A glutamate on one of the target's β-strands lay at the heart of the site, hydrogen-bonding with both backbone and side chain of the binder. The target was a putative RimI-like acetyltransferase with duplicated domains from Acetoanaerobium, possibly represented by a single domain.

Target: MKIEKKIMPDTLLVEQLRALESKCNAYDKIQSSACIDVSMNYYEDMNSIFLMYEEDKLISFISVFAPLKHEIEICGFTDPEYREKGYFSMLLKEVINEANKFNIKDLLFVFDGKFSHSEKLGKKLNAKLYLTEYFLTYSFKDDKCNKLKNKVVIKEVQHSTEFPIVIDLDKRIFKEDEDVAISMAKAILASETRSQYVCYHDKKPIGMINVDINNDEAMIFGLGVLSEYRGKGYAKDMLCLLIHELKKVDISSISLEVDSNNPEALALYMSCGFEKVKSFEYYRMDLHD

Starting design, an 88-residue helical minibinder: SDRRRLRALFFEFLRLFSGYRAQLFSVLFELFEQYLESGGSDEKIKQRIIALYGHMRERYDDSFLDNFFREMAELLDDDELRRYLEER

Predicted complex (target, then binder):
Amino acid sequence: MKIEKKIMPDTLLVEQLRALESKCNAYDKIQSSACIDVSMNYYEDMNSIFLMYEEDKLISFISVFAPLKHEIEICGFTDPEYREKGYFSMLLKEVINEANKFNIKDLLFVFDGKFSHSEKLGKKLNAKLYLTEYFLTYSFKDDKCNKLKNKVVIKEVQHSTEFPIVIDLDKRIFKEDEDVAISMAKAILASETRSQYVCYHDKKPIGMINVDINNDEAMIFGLGVLSEYRGKGYAKDMLCLLIHELKKVDISSISLEVDSNNPEALALYMSCGFEKVKSFEYYRMDLHD
Amino acid sequence: SDRRRLRALFFEFLRLFSGYRAQLFSVLFELFEQYLESGGSDEKIKQRIIALYGHMRERYDDSFLDNFFREMAELLDDDELRRYLEER
């Protein structure tokens, strides 16, 4: 048994790391991807690849992804035949020792939401789940958007004469600085892939919603309504209207992203027919006493 | 100005992302700011941009970060960044 530490892997080592990663992913039936090119790491002289060998066979590794000054994210892979033997824990001790040399305060463990052992490992590592990222897609089989609660319409912003409306909404909904709102309105209007919509009730602008389209895939973003229209179904109506517009073109996928800090948005999206298709769970270990 | 356009694109695309991804996207933006300040000439910063973007694209496996990266390659008029996007 031999432990090695590297700042950066060479080409041959990269091949060995990817092979072990593939073996683990196939065994676990997940798609976890380690950061092996660590040239983005904040500290150029920090060891970031930690290796365990048995008789010249790579049996476990941890990679350290650390583009931020005060935290590191680790991703670890152990050959399924060599699990439950303490090899990961031995490598983790070396990672913690390295982190301490650089006064790093937090260690993050990132698990694919399909990984069934994440809670057990988090508890064993004295790490707490602090964030889940959800990736949602619209289910075309279940039309939960067939009836609006309120009388509203959406209109695509197609001319700069509409910028005063968009800028006012950005400032009031998203608390955006005016200079930024102006620049964003110009950028979206000039865009080949992004479209911006304003929602109207009784001819008054009440909200906004955007879409970014790449080929036949659409991602919804920037959804918001004025405070006086919240909790009354207007956000759902606006989202459903956009979905109906997207169904008129040859879109095969409608998606969006939300995290566990925004449970109201998650509930809204699911009520409109979006389903969770992927998630990442972030566990945090505090390295300070 | 190029800096103002970069910031507008950052705030626009930040609305697609949440959680830890939004934090990583902010780092990518800071690297692009540094690269722009260098006049598009600091090869070490460029390699860090490519490495971070590549990792994020691999983890999240969607094309929407690519739209931001494309806008940046166009703003910077950088053939290596354009080529990297095409090869990915």

That glutamate, Glu133, met binder residues Tyr20, Arg21 and Tyr60. All structures and outcomes here were computed, not measured. Each variant was compared with the template, the best design up to that point.

## Variant 1: R21E/Y60W

Binder Arg21 formed a salt bridge with target Glu257 and a backbone hydrogen bond to Glu133. Binder Tyr60 hydrogen-bonded to Glu133 and Tyr282 and lay against Phe135 and Phe280. The variant underperformed in silico by a wide margin. Trp60 kept Glu133 and Phe135, but Glu21 faced the like charge of Glu257. Repulsion was a likely cause, although neither change was tested alone.

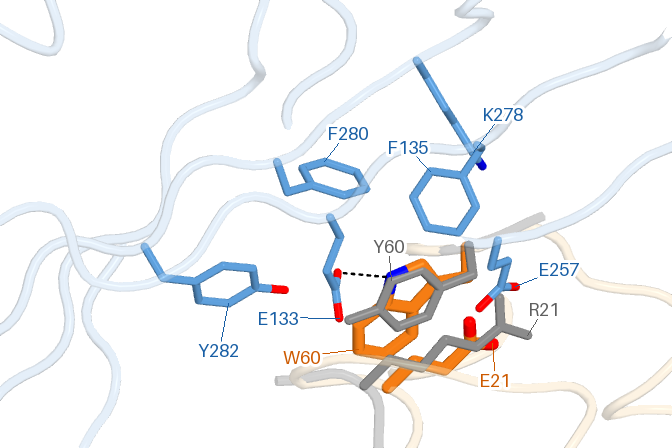
R21E/Y60W near Glu133, Phe135 and Glu257, with old side chains gray, new ones orange and target residues blue. Throughout, dashed lines are the polar contacts of just the one model drawn; some don't hold up in repeat predictions, and the text doesn't count them.

## Variant 2: F13Q/V27F

Binder Phe13, in helix 1, rested on target Arg194, and Val27, in helix 2, on Leu68. Predicted binding was reduced. Gln13 only grazed Arg194 and Asp212, while Phe27 reached Pro67 as well as Leu68. Binder Ala8 and Glu12 lost touch with Met184, suggesting that helix 1 had shifted, but neither change could be singled out.

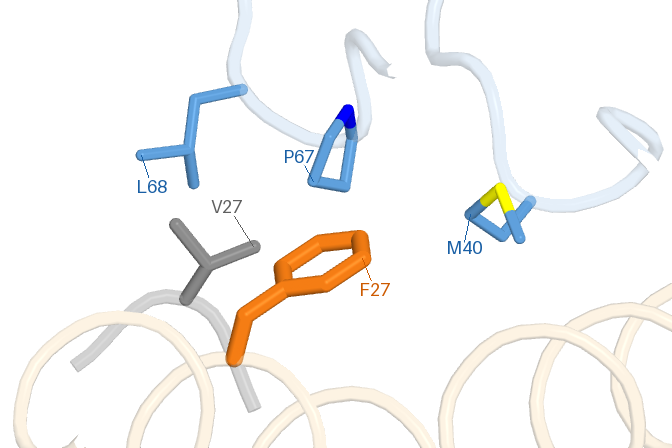
V27F beside target Met40, Pro67 and Leu68.

## Variant 3: R48K

In helix 3, binder Arg48 lay along target Met40. Lysine left predicted binding essentially unchanged. It kept that contact and added a salt bridge to target Glu44, while binder Glu58 lost its own to Arg18. Either long, basic side chain apparently served.

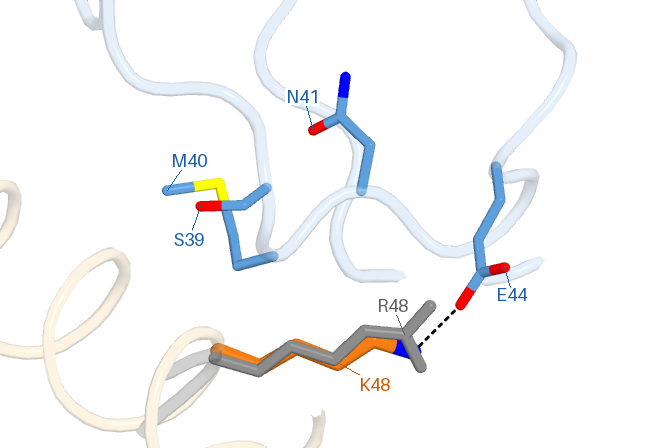
R48K near target Met40 and Glu44.

## Variant 4: R4V

Near the start of helix 1, binder Arg4 merely brushed target Ser183. The variant performed on a par with the template in silico and was not retained. Val4 settled against Asp179, and binder Phe11 moved from Val180 to Glu176, seemingly an even trade.

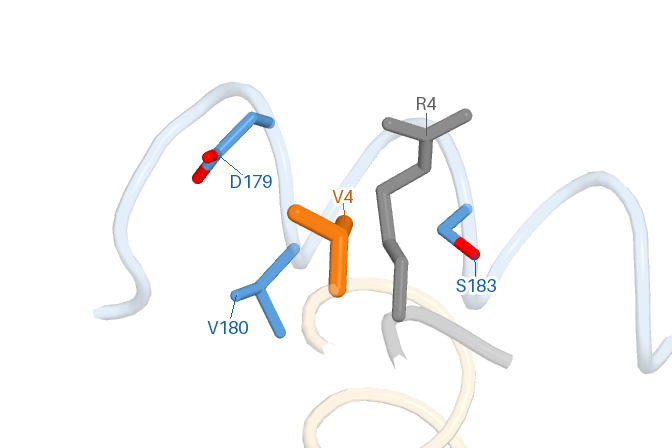
R4V beside target Asp179, Val180 and Ser183.

## Variant 5: R21L/V27K

Binder Arg21 engaged target Glu133 and Glu257, and Val27 touched Leu68. The pair brought a predicted loss. Leu21 kept the backbone bond and met Phe135, and Lys27 still reached Leu68. As with R21E, the Glu257 salt bridge was gone, a plausible shared cause, though Lys27 may have contributed.

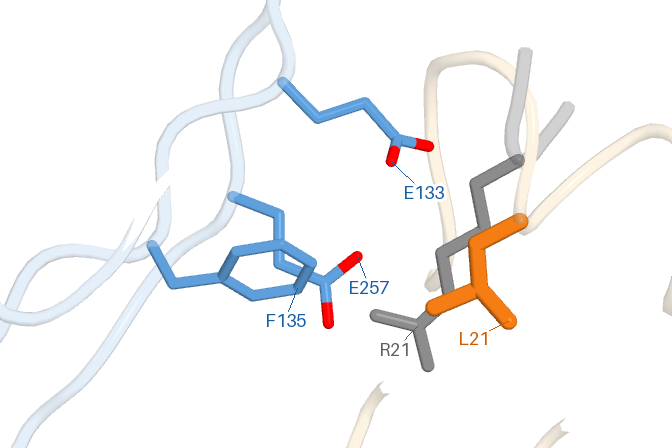
R21L near target Glu133, Phe135 and Glu257.

## Variant 6: E58R

Binder Glu58, in helix 3, paired with target Arg18 and hydrogen-bonded to Ser33. Reversing its charge made no appreciable difference to predicted binding. Arg58 kept the Ser33 bond and lay against Arg18 despite their like charges, implying that the original salt bridge contributed little.

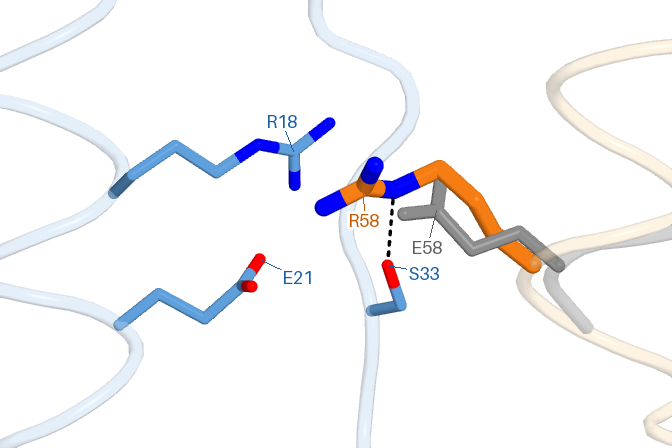
E58R beside target Arg18 and Ser33.

## Variant 7: V27I

Binder Val27 made a nonpolar contact with target Leu68. With isoleucine, predicted binding was about the same. The extra carbon brought Pro67 within reach, but covering more of this loop appeared to offer no advantage.

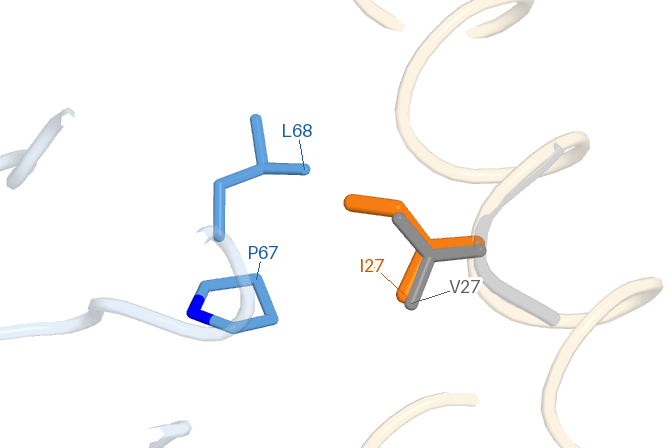
V27I against target Pro67 and Leu68.

## Variant 8: L52R/R59K

In helix 3, binder Leu52 nestled against target Met40 and Phe65. Binder Arg59 formed a salt bridge with Glu73, lay on Phe280 and made a backbone hydrogen bond with Lys278. The predicted loss was large, and the complex could not be modelled reliably. A charge on the greasy Met40–Phe65 patch may have been costly, or lysine may have lacked arginine's reach and flat face.

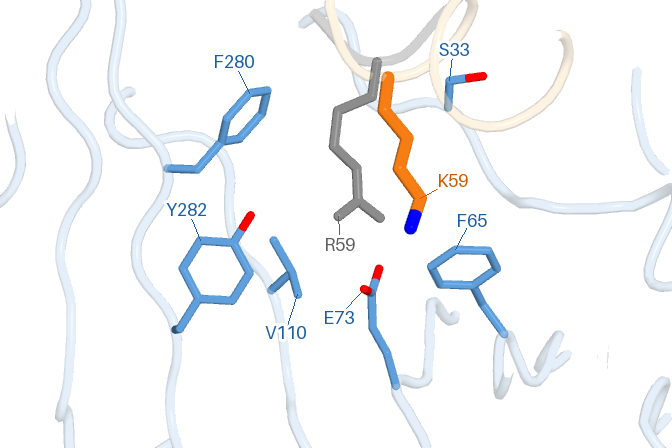
R59K near target Glu73 and Phe280, with the variant superimposed on the template's pose.

## Variant 9: F64Y

Binder Phe64, in helix 4, covered target Asp212, Glu217, Ala218 and Met219. Tyrosine underperformed in silico. Its hydroxyl offered a hydrogen bond to the Met219 backbone, but contact with Glu217 and Ala218 disappeared. The new bond probably did not repay the poorer fit.

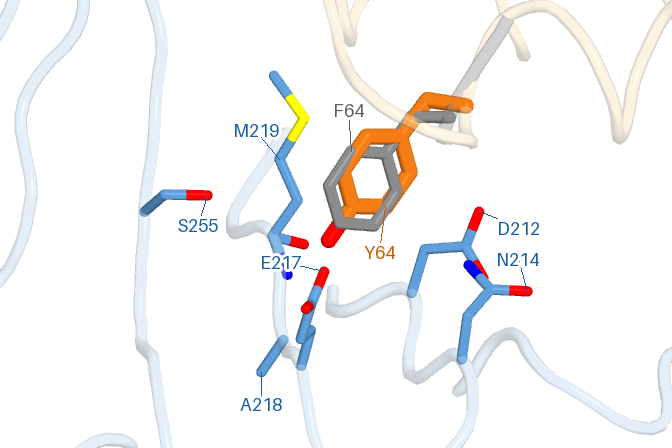
F64Y among target Asp212, Glu217, Ala218 and Met219.

## Variant 10: F11H

In helix 1, binder Phe11 leaned on target Val180. Predicted binding held steady with histidine, which touched both Val180 and Met184. A smaller, more polar ring seemed sufficient here.

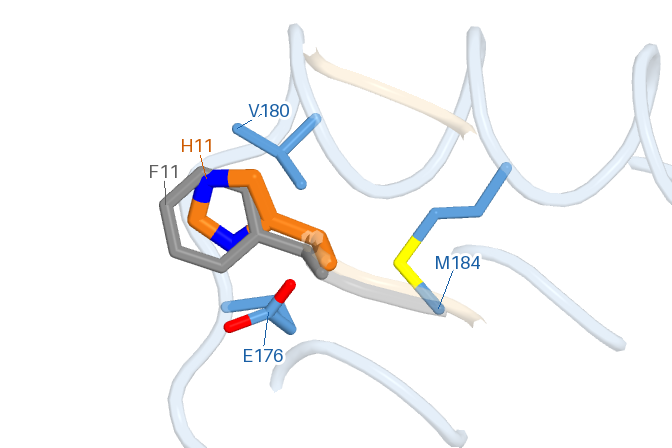
F11H near target Glu176, Val180 and Met184.

## Variant 11: K44R/N67D

Binder Lys44, in helix 3, formed a salt bridge with target Glu44. Binder Asn67, in helix 4, touched Thr193 and hydrogen-bonded to Asp212. Together the changes reduced predicted binding. Neither new residue held a stable contact with the target. Aspartate cannot replace an amide as a hydrogen-bond donor and would be expected to repel Asp212, but the lost salt bridge could also have mattered.

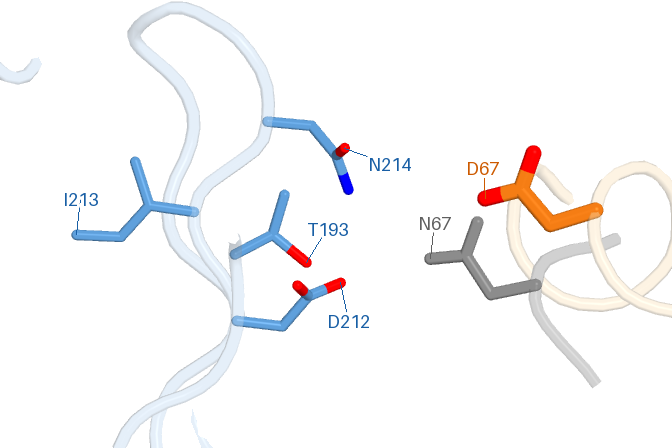
N67D near target Thr193, Asp212 and Asn214.

## Variant 12: F64L

The ring of binder Phe64 spanned target Asp212 and Glu217 through Met219. Leucine produced a predicted loss. Like tyrosine, it retained only Asp212 and Met219, and binder Ala8 and Glu12 again gave up contacts with Met184 and Phe221, respectively. Phenylalanine's particular shape may therefore have helped seat helix 1 too.

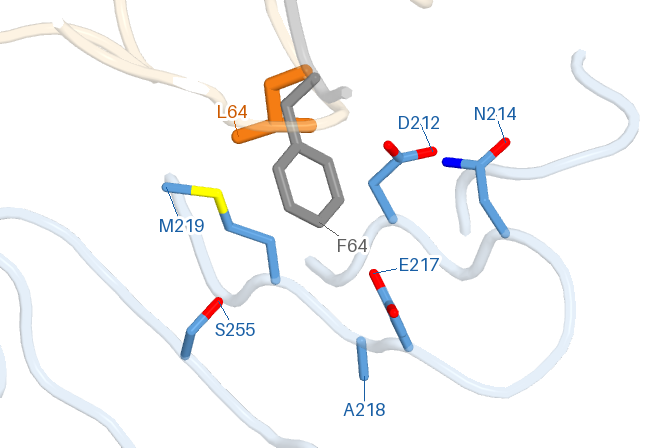
F64L beside target Asp212, Ala218 and Met219.

## Variant 13: R4W/R48L

Binder Arg4 scarcely reached target Ser183, whereas Arg48 rested on Met40. The variant greatly underperformed in silico, and no dependable binding geometry emerged. Tryptophan's bulk or the loss of a long, basic side chain at position 48 might have been responsible, but there were no contacts to settle the question.

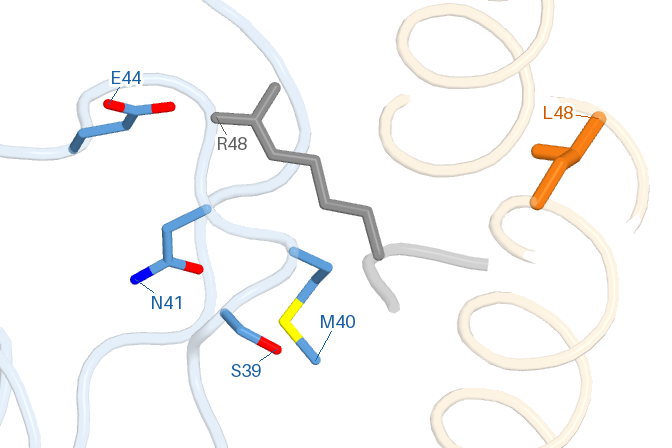
R48L near target Met40 and Glu44, with the variant overlaid on the template's pose.

## Variant 14: F13S

Binder Phe13 lay against target Arg194. Predicted binding was effectively unchanged, although Ser13 made no lasting target contact. The ring thus seemed dispensable. That cast some suspicion on V27F in variant 2, though glutamine need not behave like serine.

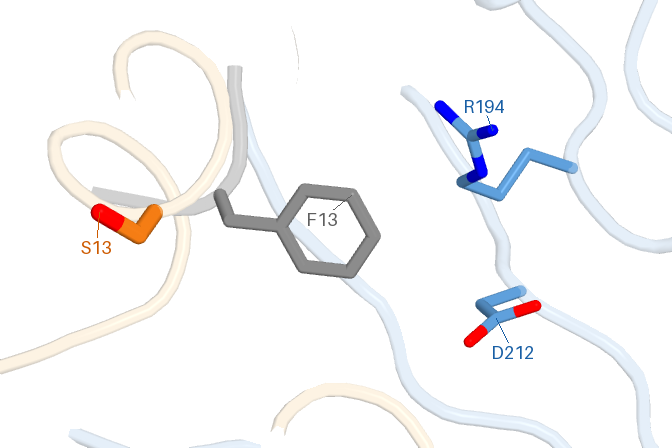
F13S near target Arg194 and Asp212.

## Variant 15: L16A/Y60W

Binder Leu16, in helix 1, contacted target Met219 and Phe221, while Tyr60 engaged Glu133, Tyr282, Phe135 and Phe280. The variant outperformed the template in silico and replaced it. Ala16 kept Phe221, and Trp60 lay against Glu133 and hydrogen-bonded to it. Binder Phe64 traded Glu217 for Phe221, perhaps using space vacated by leucine, and Asn67 gained a bond to Asn214. Neither change could be credited alone, but tryptophan was acceptable in this setting, pointing further toward R21E as the problem in variant 1.

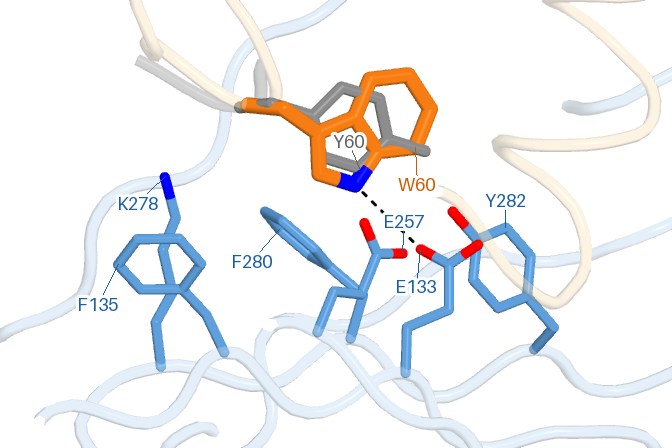
Y60W near target Glu133, Phe135, Phe280 and Tyr282.

## Variant 16: R4V

In the template carrying L16A/Y60W, binder Arg4 still only skimmed target Ser183. Valine gave a predicted gain and was kept. As in variant 4, Val4 met Asp179 and binder Phe11 moved to Glu176, but here binder Ala8 also recovered the Met184 contact lost in variant 15. That recovery may explain why a previously neutral change helped.

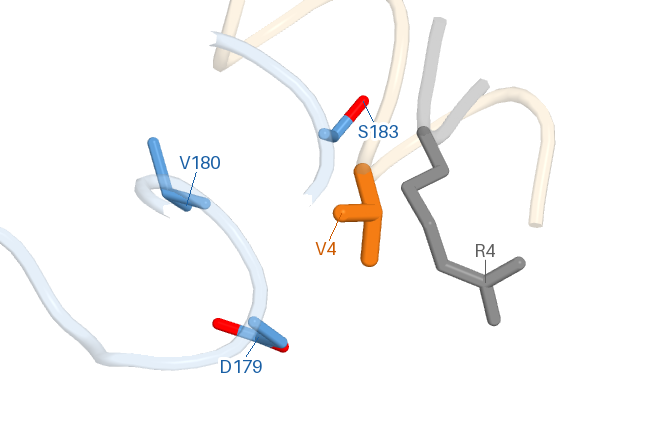
R4V near target Asp179, Val180 and Ser183.

## The resulting design

The best design carried R4V/L16A/Y60W. Its predicted binding was greatly improved over the start, and its interface was modelled with confidence.

Final sequence: SDRVRLRALFFEFLRAFSGYRAQLFSVLFELFEQYLESGGSDEKIKQRIIALYGHMRERWDDSFLDNFFREMAELLDDDELRRYLEER

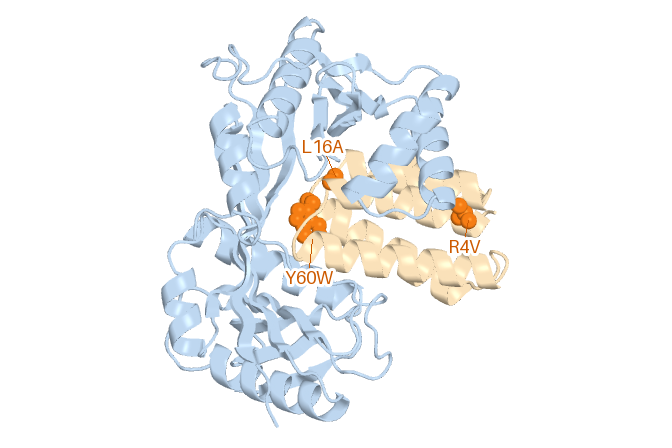
The whole complex, with the target pale blue, the binder pale orange and the changed side chains as orange spheres.

## What the predictions favored

The predictions favored a binder that met the target's acidic groups with positive charges and hydrogen-bond donors: binder Arg21 at Glu257, Arg59 at Glu73, Lys44 at Glu44 and Asn67 at Asp212. Variants replacing these residues all underperformed in silico, though always with a second change present. Binder Glu12, Arg15, Tyr20 and Glu71 also made polar contacts but were never varied.

The clearest nonpolar preference was binder Phe64 over target Met219, where both tyrosine and leucine reduced predicted binding. Binder Leu52 covered target Met40 and Phe65. The best combination placed small residues at binder positions 4 and 16 and tryptophan at 60, beside target Glu133.

Binder positions 11, 13 and 58 tolerated the single changes tried, while 27 accepted isoleucine and 48 lysine. The predictions argued for avoiding acidic side chains facing target Glu257 or Asp212 and, less certainly, charge at binder position 52, tryptophan at 4, leucine at 48, and phenylalanine or lysine at 27.